# A nanobody against the helical face of a plasmid maintenance system killer protein

This site on the bacterial plasmid maintenance system killer protein posed a mixed chemical problem. Aromatic and aliphatic side chains lay across a largely helical surface, bordered by charged residues and exposed backbone. A binder had to cover the nonpolar patch without stranding the polar groups around it.

Target sequence: MIRTIKHTGLKRLFERDETKGLPADKIKRIKAILFALETATSPEQLNLFPGARVHPLKGDLKGYWSASVSGNWRIIFRYDEGDVYDVDLVDYH

Starting nanobody (VHH): QLQLVESGGGLVQAGGSMRLSCAASRNIDGFYVGWHRQAPGKQRELVAKISRTKTIYADSVKGRFTISRDNTKNTVYLQMNSLKVEDTAVYYCAALDFPSQDVYWGQGTQVTVSS

This is the structural model for those sequences.
């Protein structure tokens, strides 16, 4: 289950279905990823989405996982025994 | 397209049991499927989810509710035992198709638990 969301736009979308502060052309994929995070039994299950390239992060983000929204945009999150924390939307160049 | 139809809701006394069904219009073997609920004035919340081999429950229903799947009937079930007044809500079935990224919702079924 999703326990915490860091990104304000994602939080609005998840809680109230409001799209402000999010890339308009990515809303469908973002909604699908959030739904999957709520119901997923492992981070790797997000690889069922085309091009998600799910992988663990290193360094300062150790304990986080990444799933691609687009070429530049990622949803990152921590995963612990079926629960998801600190969900964020980031732009990686 | 996928249609989801919930059934089995109604009125039940506290301490009672009820079984909800979610009938899918086609095979859902590859779908993530969950039950959600929305009480008046509250946000919709996940109740239970099922993958091929694992089930997860909200803390408020753990030990009382059981989710199960019958792929031969394209149906997902929610067995609700030891019902409480706080379980009163509209219950929705939802399914995710990963390739299309579509999320499908049923119309909901009302569950009312009286004291």
């Amino acid at each position: 289950m999703i326990r915490t969301i860091k990104h304000t736009g994602l939080k609005r979308l998840f809680e109230r279905d409001e799209t402000k502060g999010l890339p308009a052309d990515k809303i469908k994929r973002i909604k699908a990823i959030l739904f999957a995070l709520e119901t997923a039994t492992s981070p790797e299950q997000l690889n069922l989405f085309p091009g998600a390239r799910v992988h663990p992060l290193k360094g300062d983000l150790k304990g986080y996982w990444s799933a691609s929204v687009s070429g530049n945009w990622r949803i990152i999150f921590r995963y612990d025994e079926g629960d998801v924390y600190d969900v964020d939307l980031v732009d990686y160049h | 397209q996928l249609q989801l139809v919930e059934s089995g809701g109604g009125l039940v006394q506290a301490g009672g049991s009820m079984r909800l069904s979610c009938a899918a219009s086609r095979n859902i073997d590859g779908f993530y499927v969950g039950w959600h609920r929305q009480a008046p004035g509250k946000q919709r919340e996940l109740v239970a989810k099922i993958s091929r081999t694992k089930t997860i429950y909200a803390d408020s229903v753990k030990g009382r509710f059981t989710i199960s799947r019958d792929n031969t009937k394209n149906t997902v079930y929610l067995q609700m035992n030891s019902l409480k007044v706080e379980d009163t809500a509209v219950y929705y079935c939802a399914a995710l198709d990963f390739p299309s990224q579509d999320v499908y919702w049923g119309q909901g079924t009302q569950v009312t638990v009286s004291s």

All structures and outcomes here came from computational prediction, not from an assay. Residues are numbered sequentially along each chain, not by an antibody scheme.

In the starting model, the binder's CDR3 covered target A32, F35, A36, L48 and F49 and reached the basic pair K28 and R29. CDR2 lay along target E38 to T41, while the binder's framework D59 formed a salt bridge with target R3. Each variant was built on and compared with the template, meaning the best design up to that point.

## CDR3 and the helix around target F35

Carrying L96→K/S100→G/D102→L, the binder was predicted to bind far worse than the template. In CDR3, L96 had rested on target A32, F35, A36 and F49, while S100 and D102 held target K28 through a backbone hydrogen bond and a salt bridge. The variant could not be placed reliably. Burying a charge, loosening the loop and losing an ion pair could each have contributed.

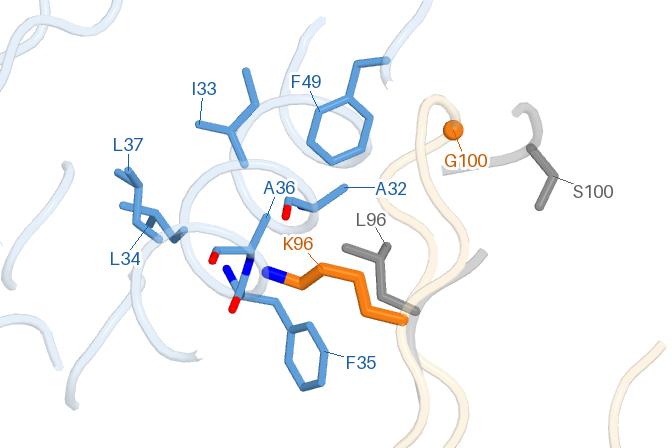
L96→K and S100→G overlaid on the template's pose near target A32, F35, A36 and F49, with old side chains in gray, new ones in orange and target residues in blue. Dashes in these pictures mark polar contacts in a single prediction; the text counts only contacts that most of the models share.

When the binder was modified through L96→N alone, its predicted affinity fell sharply. No dependable pose remained. Asparagine is close to leucine in size, so the likely fault was a polar amide facing target F35 and F49, whose rings offer little to replace the water it would shed.

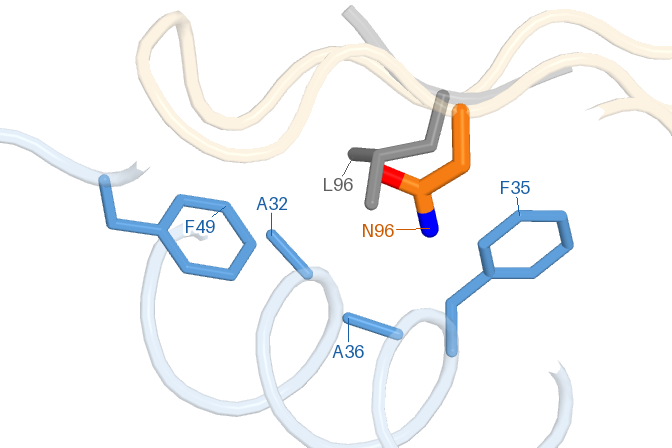
L96→N overlaid on the template's pose, beside target A32, F35, A36 and F49.

With V103→I, affinity was expected to increase greatly, and this variant became the template. The CDR3 valine had touched target F35; isoleucine kept that contact and also reached K31. Its extra carbon probably filled space against the helix. Elsewhere, binder K49 gained packing and a backbone hydrogen bond with target F35, and binder I56 met target M1, although binder Y32 stopped packing against target Q45.

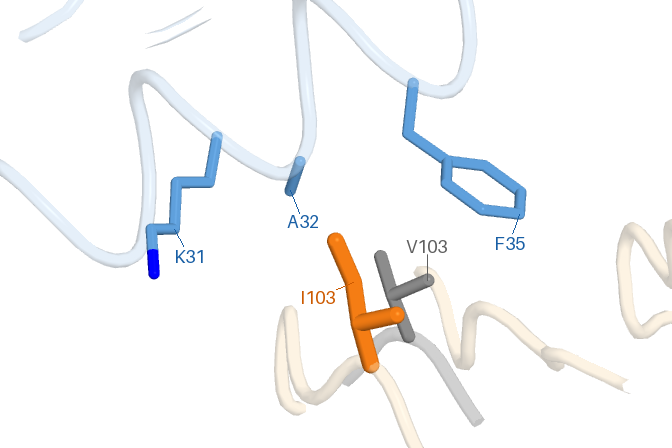
V103→I beside target K31, A32 and F35.

Y32→W/L96→F was predicted to make the nanobody a far looser binder than the template. Y32 in CDR1 had lain against target F35, A36 and T39 and hydrogen-bonded to Q45, sharing the helix with binder L96. Enlarging both may have crowded that surface, but the model gave no trustworthy arrangement to confirm it.

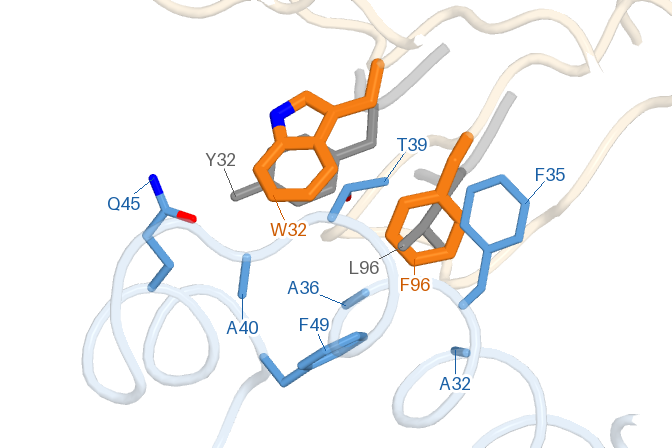
Y32→W and L96→F among target F35, A36, T39, Q45 and F49.

## The patch around target F49 and its borders

The F98→Y/P99→E variant was predicted to bind less avidly than the template. In CDR3, tyrosine kept phenylalanine's contacts with target L48 and F49 but lost A36, while position 99 only grazed target P50 before and after. The binder shifted, breaking the hydrogen bonds from its Y32 to target Q45 and from its K49 to the F35 backbone; K49 bonded to Q45 instead. Losing proline's rigidity may have contributed.

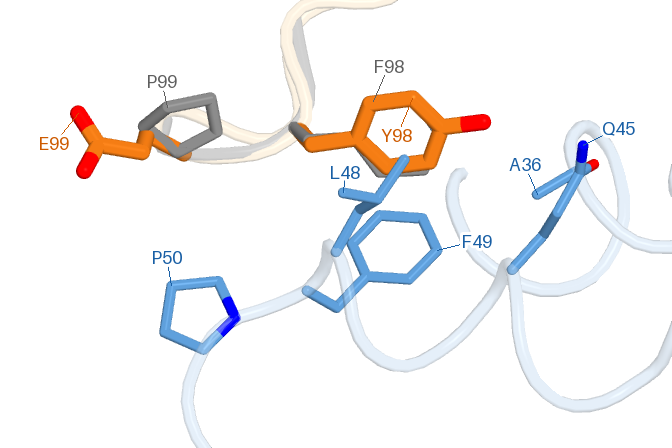
F98→Y and P99→E near target A36, Q45, L48, F49 and P50.

Carrying I56→V/Y57→R/Q101→L, the binder was modelled as binding far worse, with no settled pose. In CDR2, I56 had contacted target M1 and T39, and Y57 had just brushed M1. In CDR3, Q101 had leaned on target K28, R29 and F49 and hydrogen-bonded to R29. A leucine side chain cannot make that bond, though its share of the loss was not isolated.

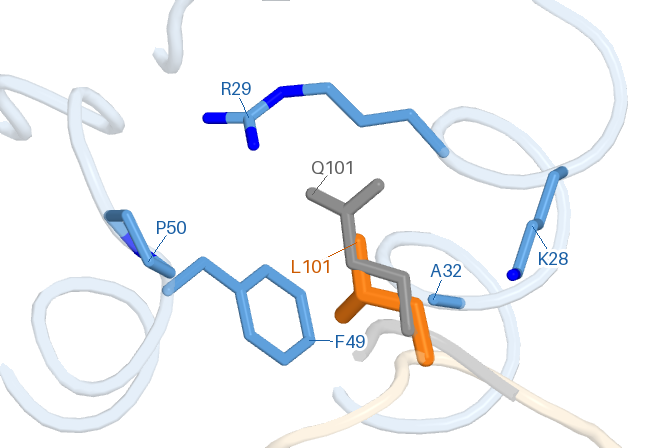
Q101→L beside target K28, R29 and F49.

Modified through F98→Y/Q101→E/I103→V, the binder lost predicted affinity. E101 formed a salt bridge with target R29 but no longer packed against K28, Y98 kept phenylalanine's partners, and V103 exchanged target K31 for A32. Binder Y32 also lost its hold on target A36, T39 and Q45. Reversing the earlier isoleucine mutation was a plausible cost, which the new ion pair apparently did not repay.

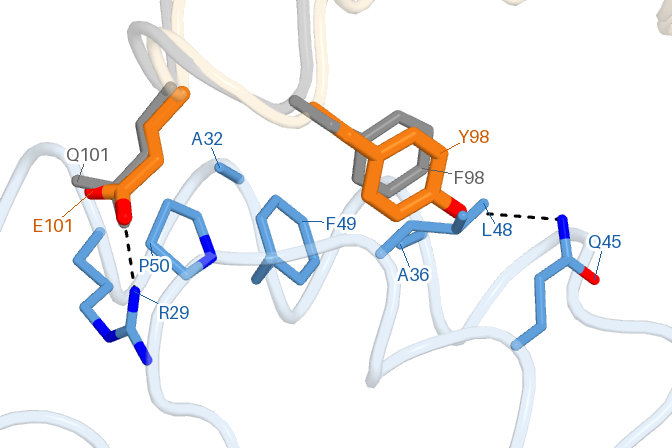
Q101→E and F98→Y near target R29, A36, L48 and F49.

With I56→V/L96→F, affinity was expected to decrease steeply. The mutations shortened the side chain facing target M1 and T39 and enlarged the one facing F35, A36 and F49, and no credible complex emerged. Both variants containing F96 fared badly, which suggested limited room for a ring, but so did both containing V56.

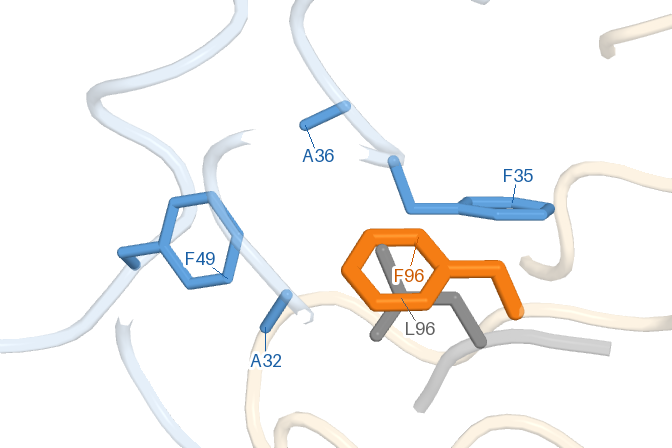
L96→F against target A32, F35, A36 and F49.

## The flanks at target K28 and T39

Y32→R/A58→V/D102→T was computed to make the nanobody a much looser binder. It removed the tyrosine ring from target F35, A36 and T39 and the acidic partner from target K28; A58 in CDR2 had scarcely reached target M1. The pose was uncertain, but a more positive binder may have been a poor match for a helix bearing several basic residues.

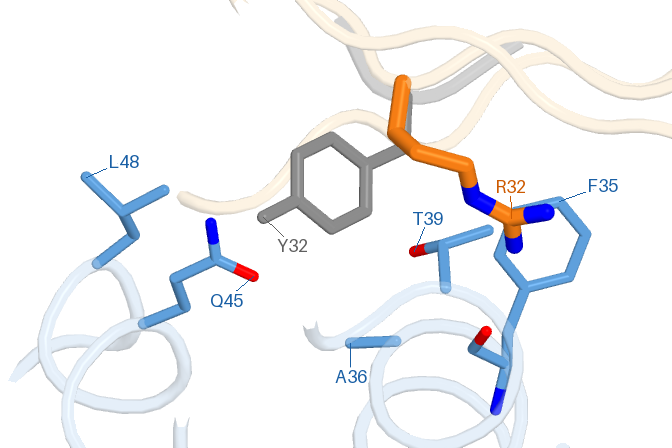
Y32→R overlaid on the template's pose near target F35, A36, T39 and Q45.

The K49→V/Q101→G variant was expected to bind far less avidly than the template. K49 in CDR2 had stretched along target F35, E38 and T39 and hydrogen-bonded to the F35 backbone, while binder Q101 bonded to target R29. Both replacements sacrificed reach and a polar group, which may explain why the model found no convincing placement.

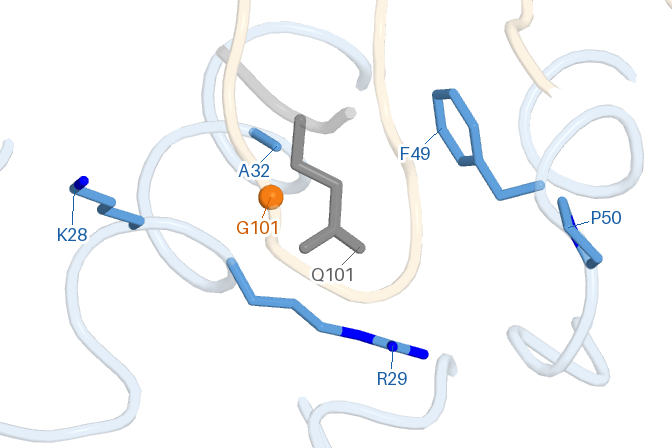
Q101→G near target K28, R29 and F49.

Carrying S100→A/I103→P, the binder was computed to bind far worse, and its position was unresolved. Alanine could in principle have preserved the backbone hydrogen bond to target K28. Proline was the stronger suspect, since it removed the isoleucine that covered target K31 and F35 and also constrained the CDR3 backbone.

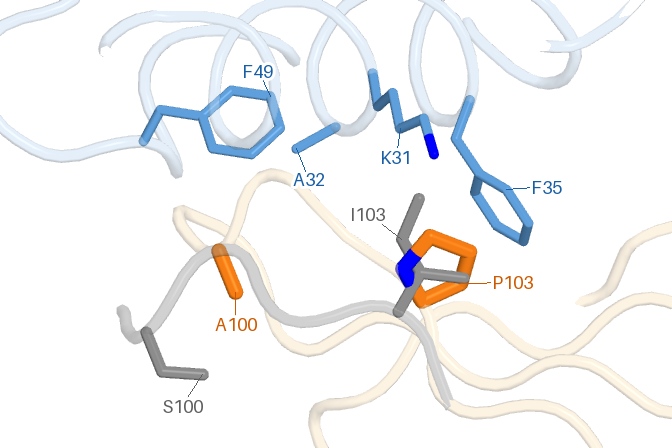
I103→P and S100→A overlaid on the template's pose near target K31, A32, F35 and F49.

After modification through D102→Y/I103→F, predicted affinity dropped heavily. Adjacent aromatic rings replaced the carboxylate paired with target K28 and the branched chain on K31 and F35. Without a reliable pose, lost charge could not be distinguished from excess bulk.

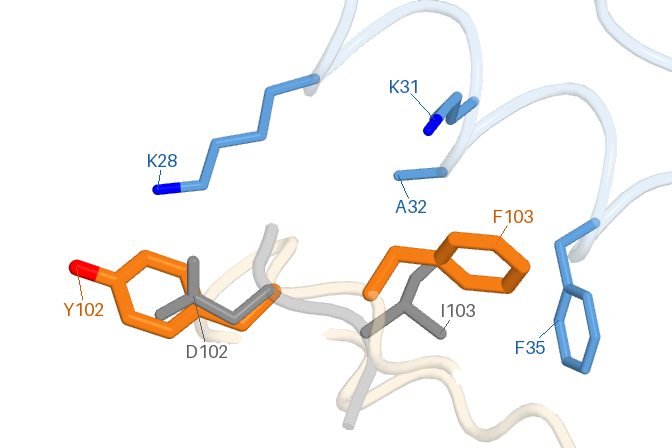
D102→Y and I103→F beside target K28, K31, A32 and F35.

With I56→L/D102→N, affinity was expected to decrease greatly, although both mutations were conservative. L56 left target M1 and T39 and only skimmed A40, while N102 reduced the salt bridge with target K28 to a hydrogen bond. Binder Y32 and K49 also lost contact with target A36 and E38, respectively. Side-chain shape at 56, charge at 102, or both seemed to matter.

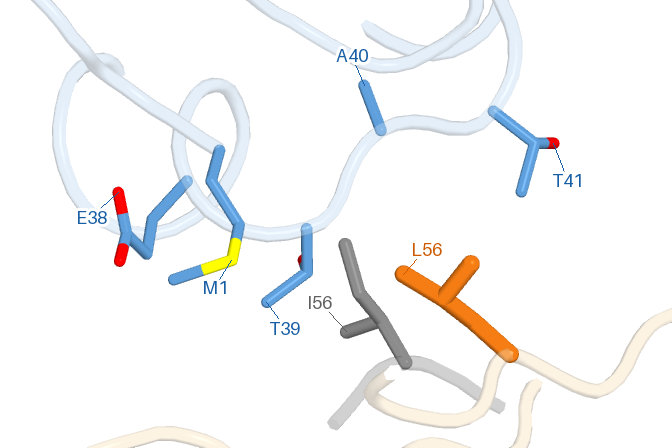
I56→L near target M1, T39 and A40.

## CDR2 and the central nonpolar patch

K49→Y was predicted to make the nanobody a far looser binder than the template. The lysine that had bonded to the backbone of target F35 and lain along E38 and T39 was gone, and the model gave no well-defined complex. With its neighbours unchanged, tyrosine apparently could not compensate for losing that amino group.

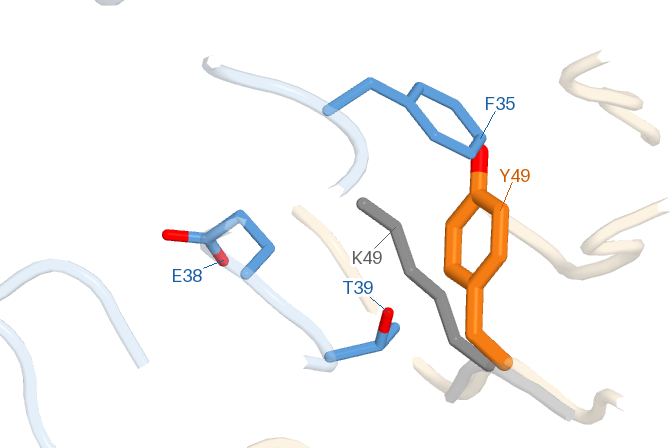
K49→Y overlaid on the template's pose beside target F35, E38 and T39.

The I56→N/L96→I variant was expected to bind much less avidly. N56 gave up target M1 and T39 for a marginal touch on T41, and I96 kept target A32, F35 and F49 but missed A36. Binder Y32 lost packing too, and binder K49 moved its hydrogen bonding from the target backbone at F35 to T39 and A40. Thinner nonpolar coverage was a reasonable explanation.

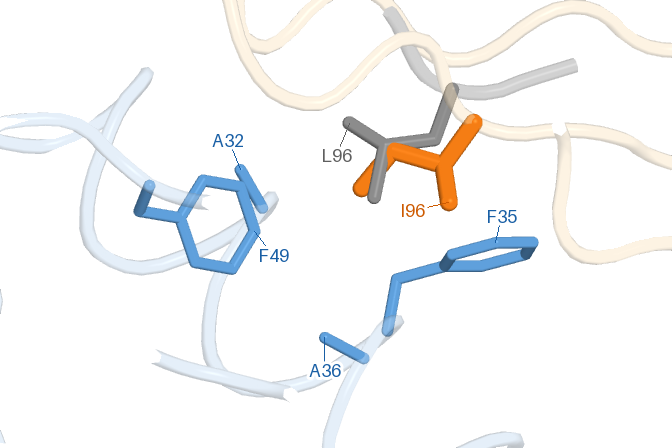
L96→I beside target A32, F35, A36 and F49.

Carrying I56→R/L96→M/F98→M, the binder was predicted to bind far worse. R56 traded target M1 and T39 for a hydrogen bond to the G82 backbone and a salt bridge with D83, and both methionines retained their predecessors' partners. Binder Y32 lost target A36 and binder K49 lost E38, but the contacts did not readily explain so large a fall. Flexible methionines may have fitted less snugly.

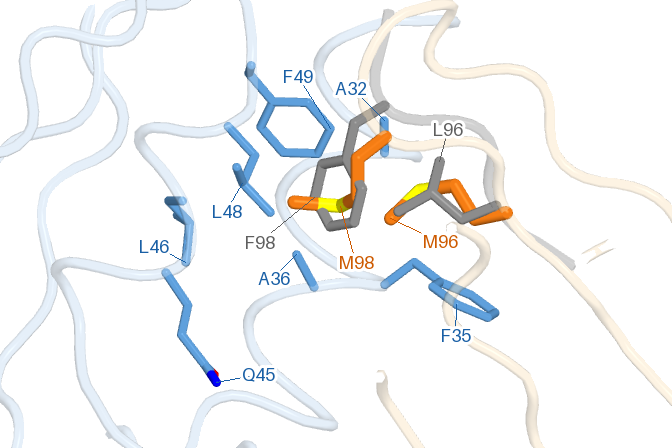
L96→M and F98→M among target A32, F35, A36, L48 and F49.

When the binder was modified through K49→Y/I56→K/F98→Y, its predicted affinity rose sharply, and the variant became the template. Y49 lay against target F35 and T39. K56 left target M1, kept T39 and hydrogen-bonded to the backbone of E38, A40 and G82. Y98 retained target A36, L48 and F49 and added a hydrogen bond to Q45, while binder Y32 lost its own. Binder framework residues L46 and W105 gained target T39 and F35, respectively.

K49→Y had been strongly unfavorable alone, and F98→Y had appeared in two losing variants, so context evidently mattered. One reading was that K56 took over the job of presenting an amino group to the target's backbone carbonyls, freeing position 49 for a ring. No single mutation could be credited.

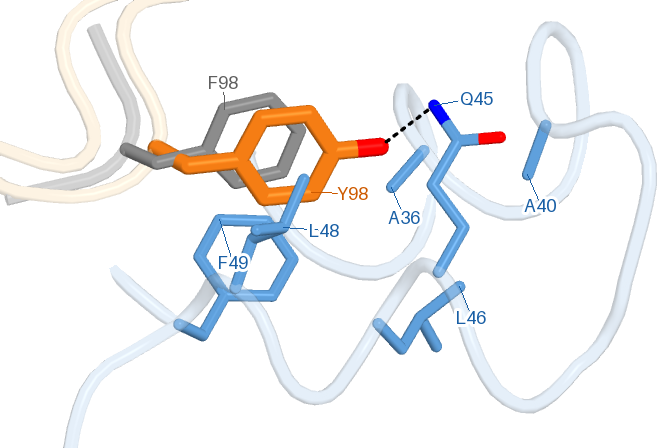
F98→Y near target A36, Q45, L48 and F49.

## Around target Q45 and L48

With Y32→S/S51→N, affinity was expected to increase, and both mutations were carried into the template. Y32 had by then been resting on target Q45 and L48, whereas serine only brushed T39 and Q45. In CDR2, N51 settled against target Q45, where S51 had made no lasting contact. With Y98 supplying the hydrogen bond to Q45, the CDR1 ring may have become dispensable, though neither mutation was tested separately.

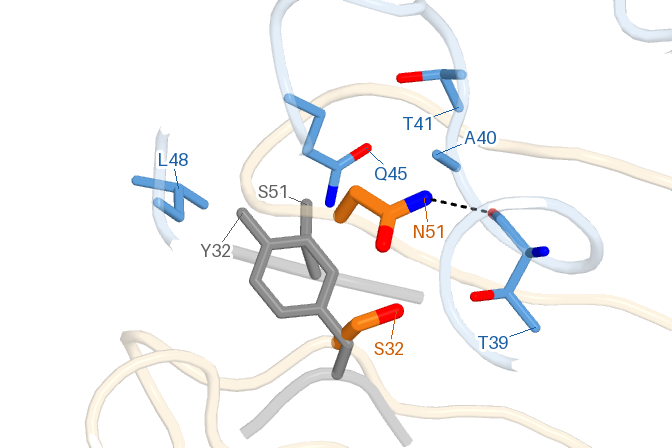
Y32→S and S51→N near target T39, Q45 and L48.

L96→P/Y98→M/P99→A was predicted to make the nanobody a far looser binder than the template. It removed the leucine from target F35, A36 and F49 and the tyrosine bonded to Q45; P99 had only skirted target L48 and P50. The model could not position the variant with confidence. Relocating a proline may have reshaped CDR3, compounding the lost packing.

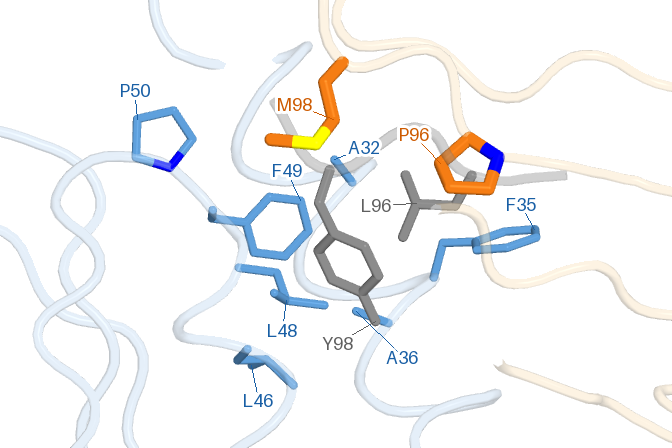
L96→P and Y98→M overlaid on the template's pose near target F35, A36, L48 and F49.

## The interface as a whole

The best design carried Y32→S/K49→Y/S51→N/I56→K/F98→Y/V103→I. It was predicted to bind far better than the starting nanobody, with a confidently modelled interface.

Final sequence: QLQLVESGGGLVQAGGSMRLSCAASRNIDGFSVGWHRQAPGKQRELVAYINRTKTKYADSVKGRFTISRDNTKNTVYLQMNSLKVEDTAVYYCAALDYPSQDIYWGQGTQVTVSS

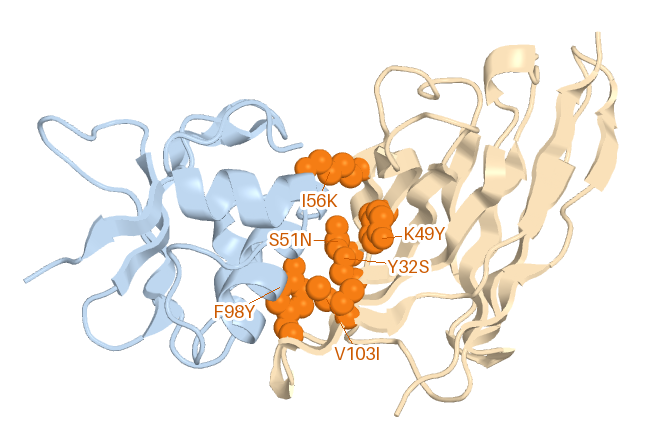
The whole final complex, with the target in pale blue, the binder in pale orange and side chains that differ from the start as orange spheres.

The predictions favored a closely fitted nonpolar cover for target F35, A36 and F49. Binder H36, Y49, A94, L96, I103 and W105 all gathered around F35. The clearest preferences, each supported by a single mutation, were leucine over polar asparagine at 96 and isoleucine over valine at 103. Position 98 did best with an aromatic ring, ultimately a tyrosine that also bonded to target Q45.

Around that core, the predictions favored matched polar partners: binder D102 for target K28, Q101 for R29, and a CDR2 lysine within reach of the target backbone. That lysine served best at 56, together with Y49 and Y98, and in this setting a small S32 paired with N51 was preferred. The salt bridge from binder D59 to target R3 was present in the final design but was never tested.

The changes to avoid, on these predictions, were replacing L96, removing the charge at 102, putting proline or a ring at 103, and giving up K49 without another lysine to meet the backbone. Most of these warnings came from combined mutations, so they apply most firmly to the combinations tried.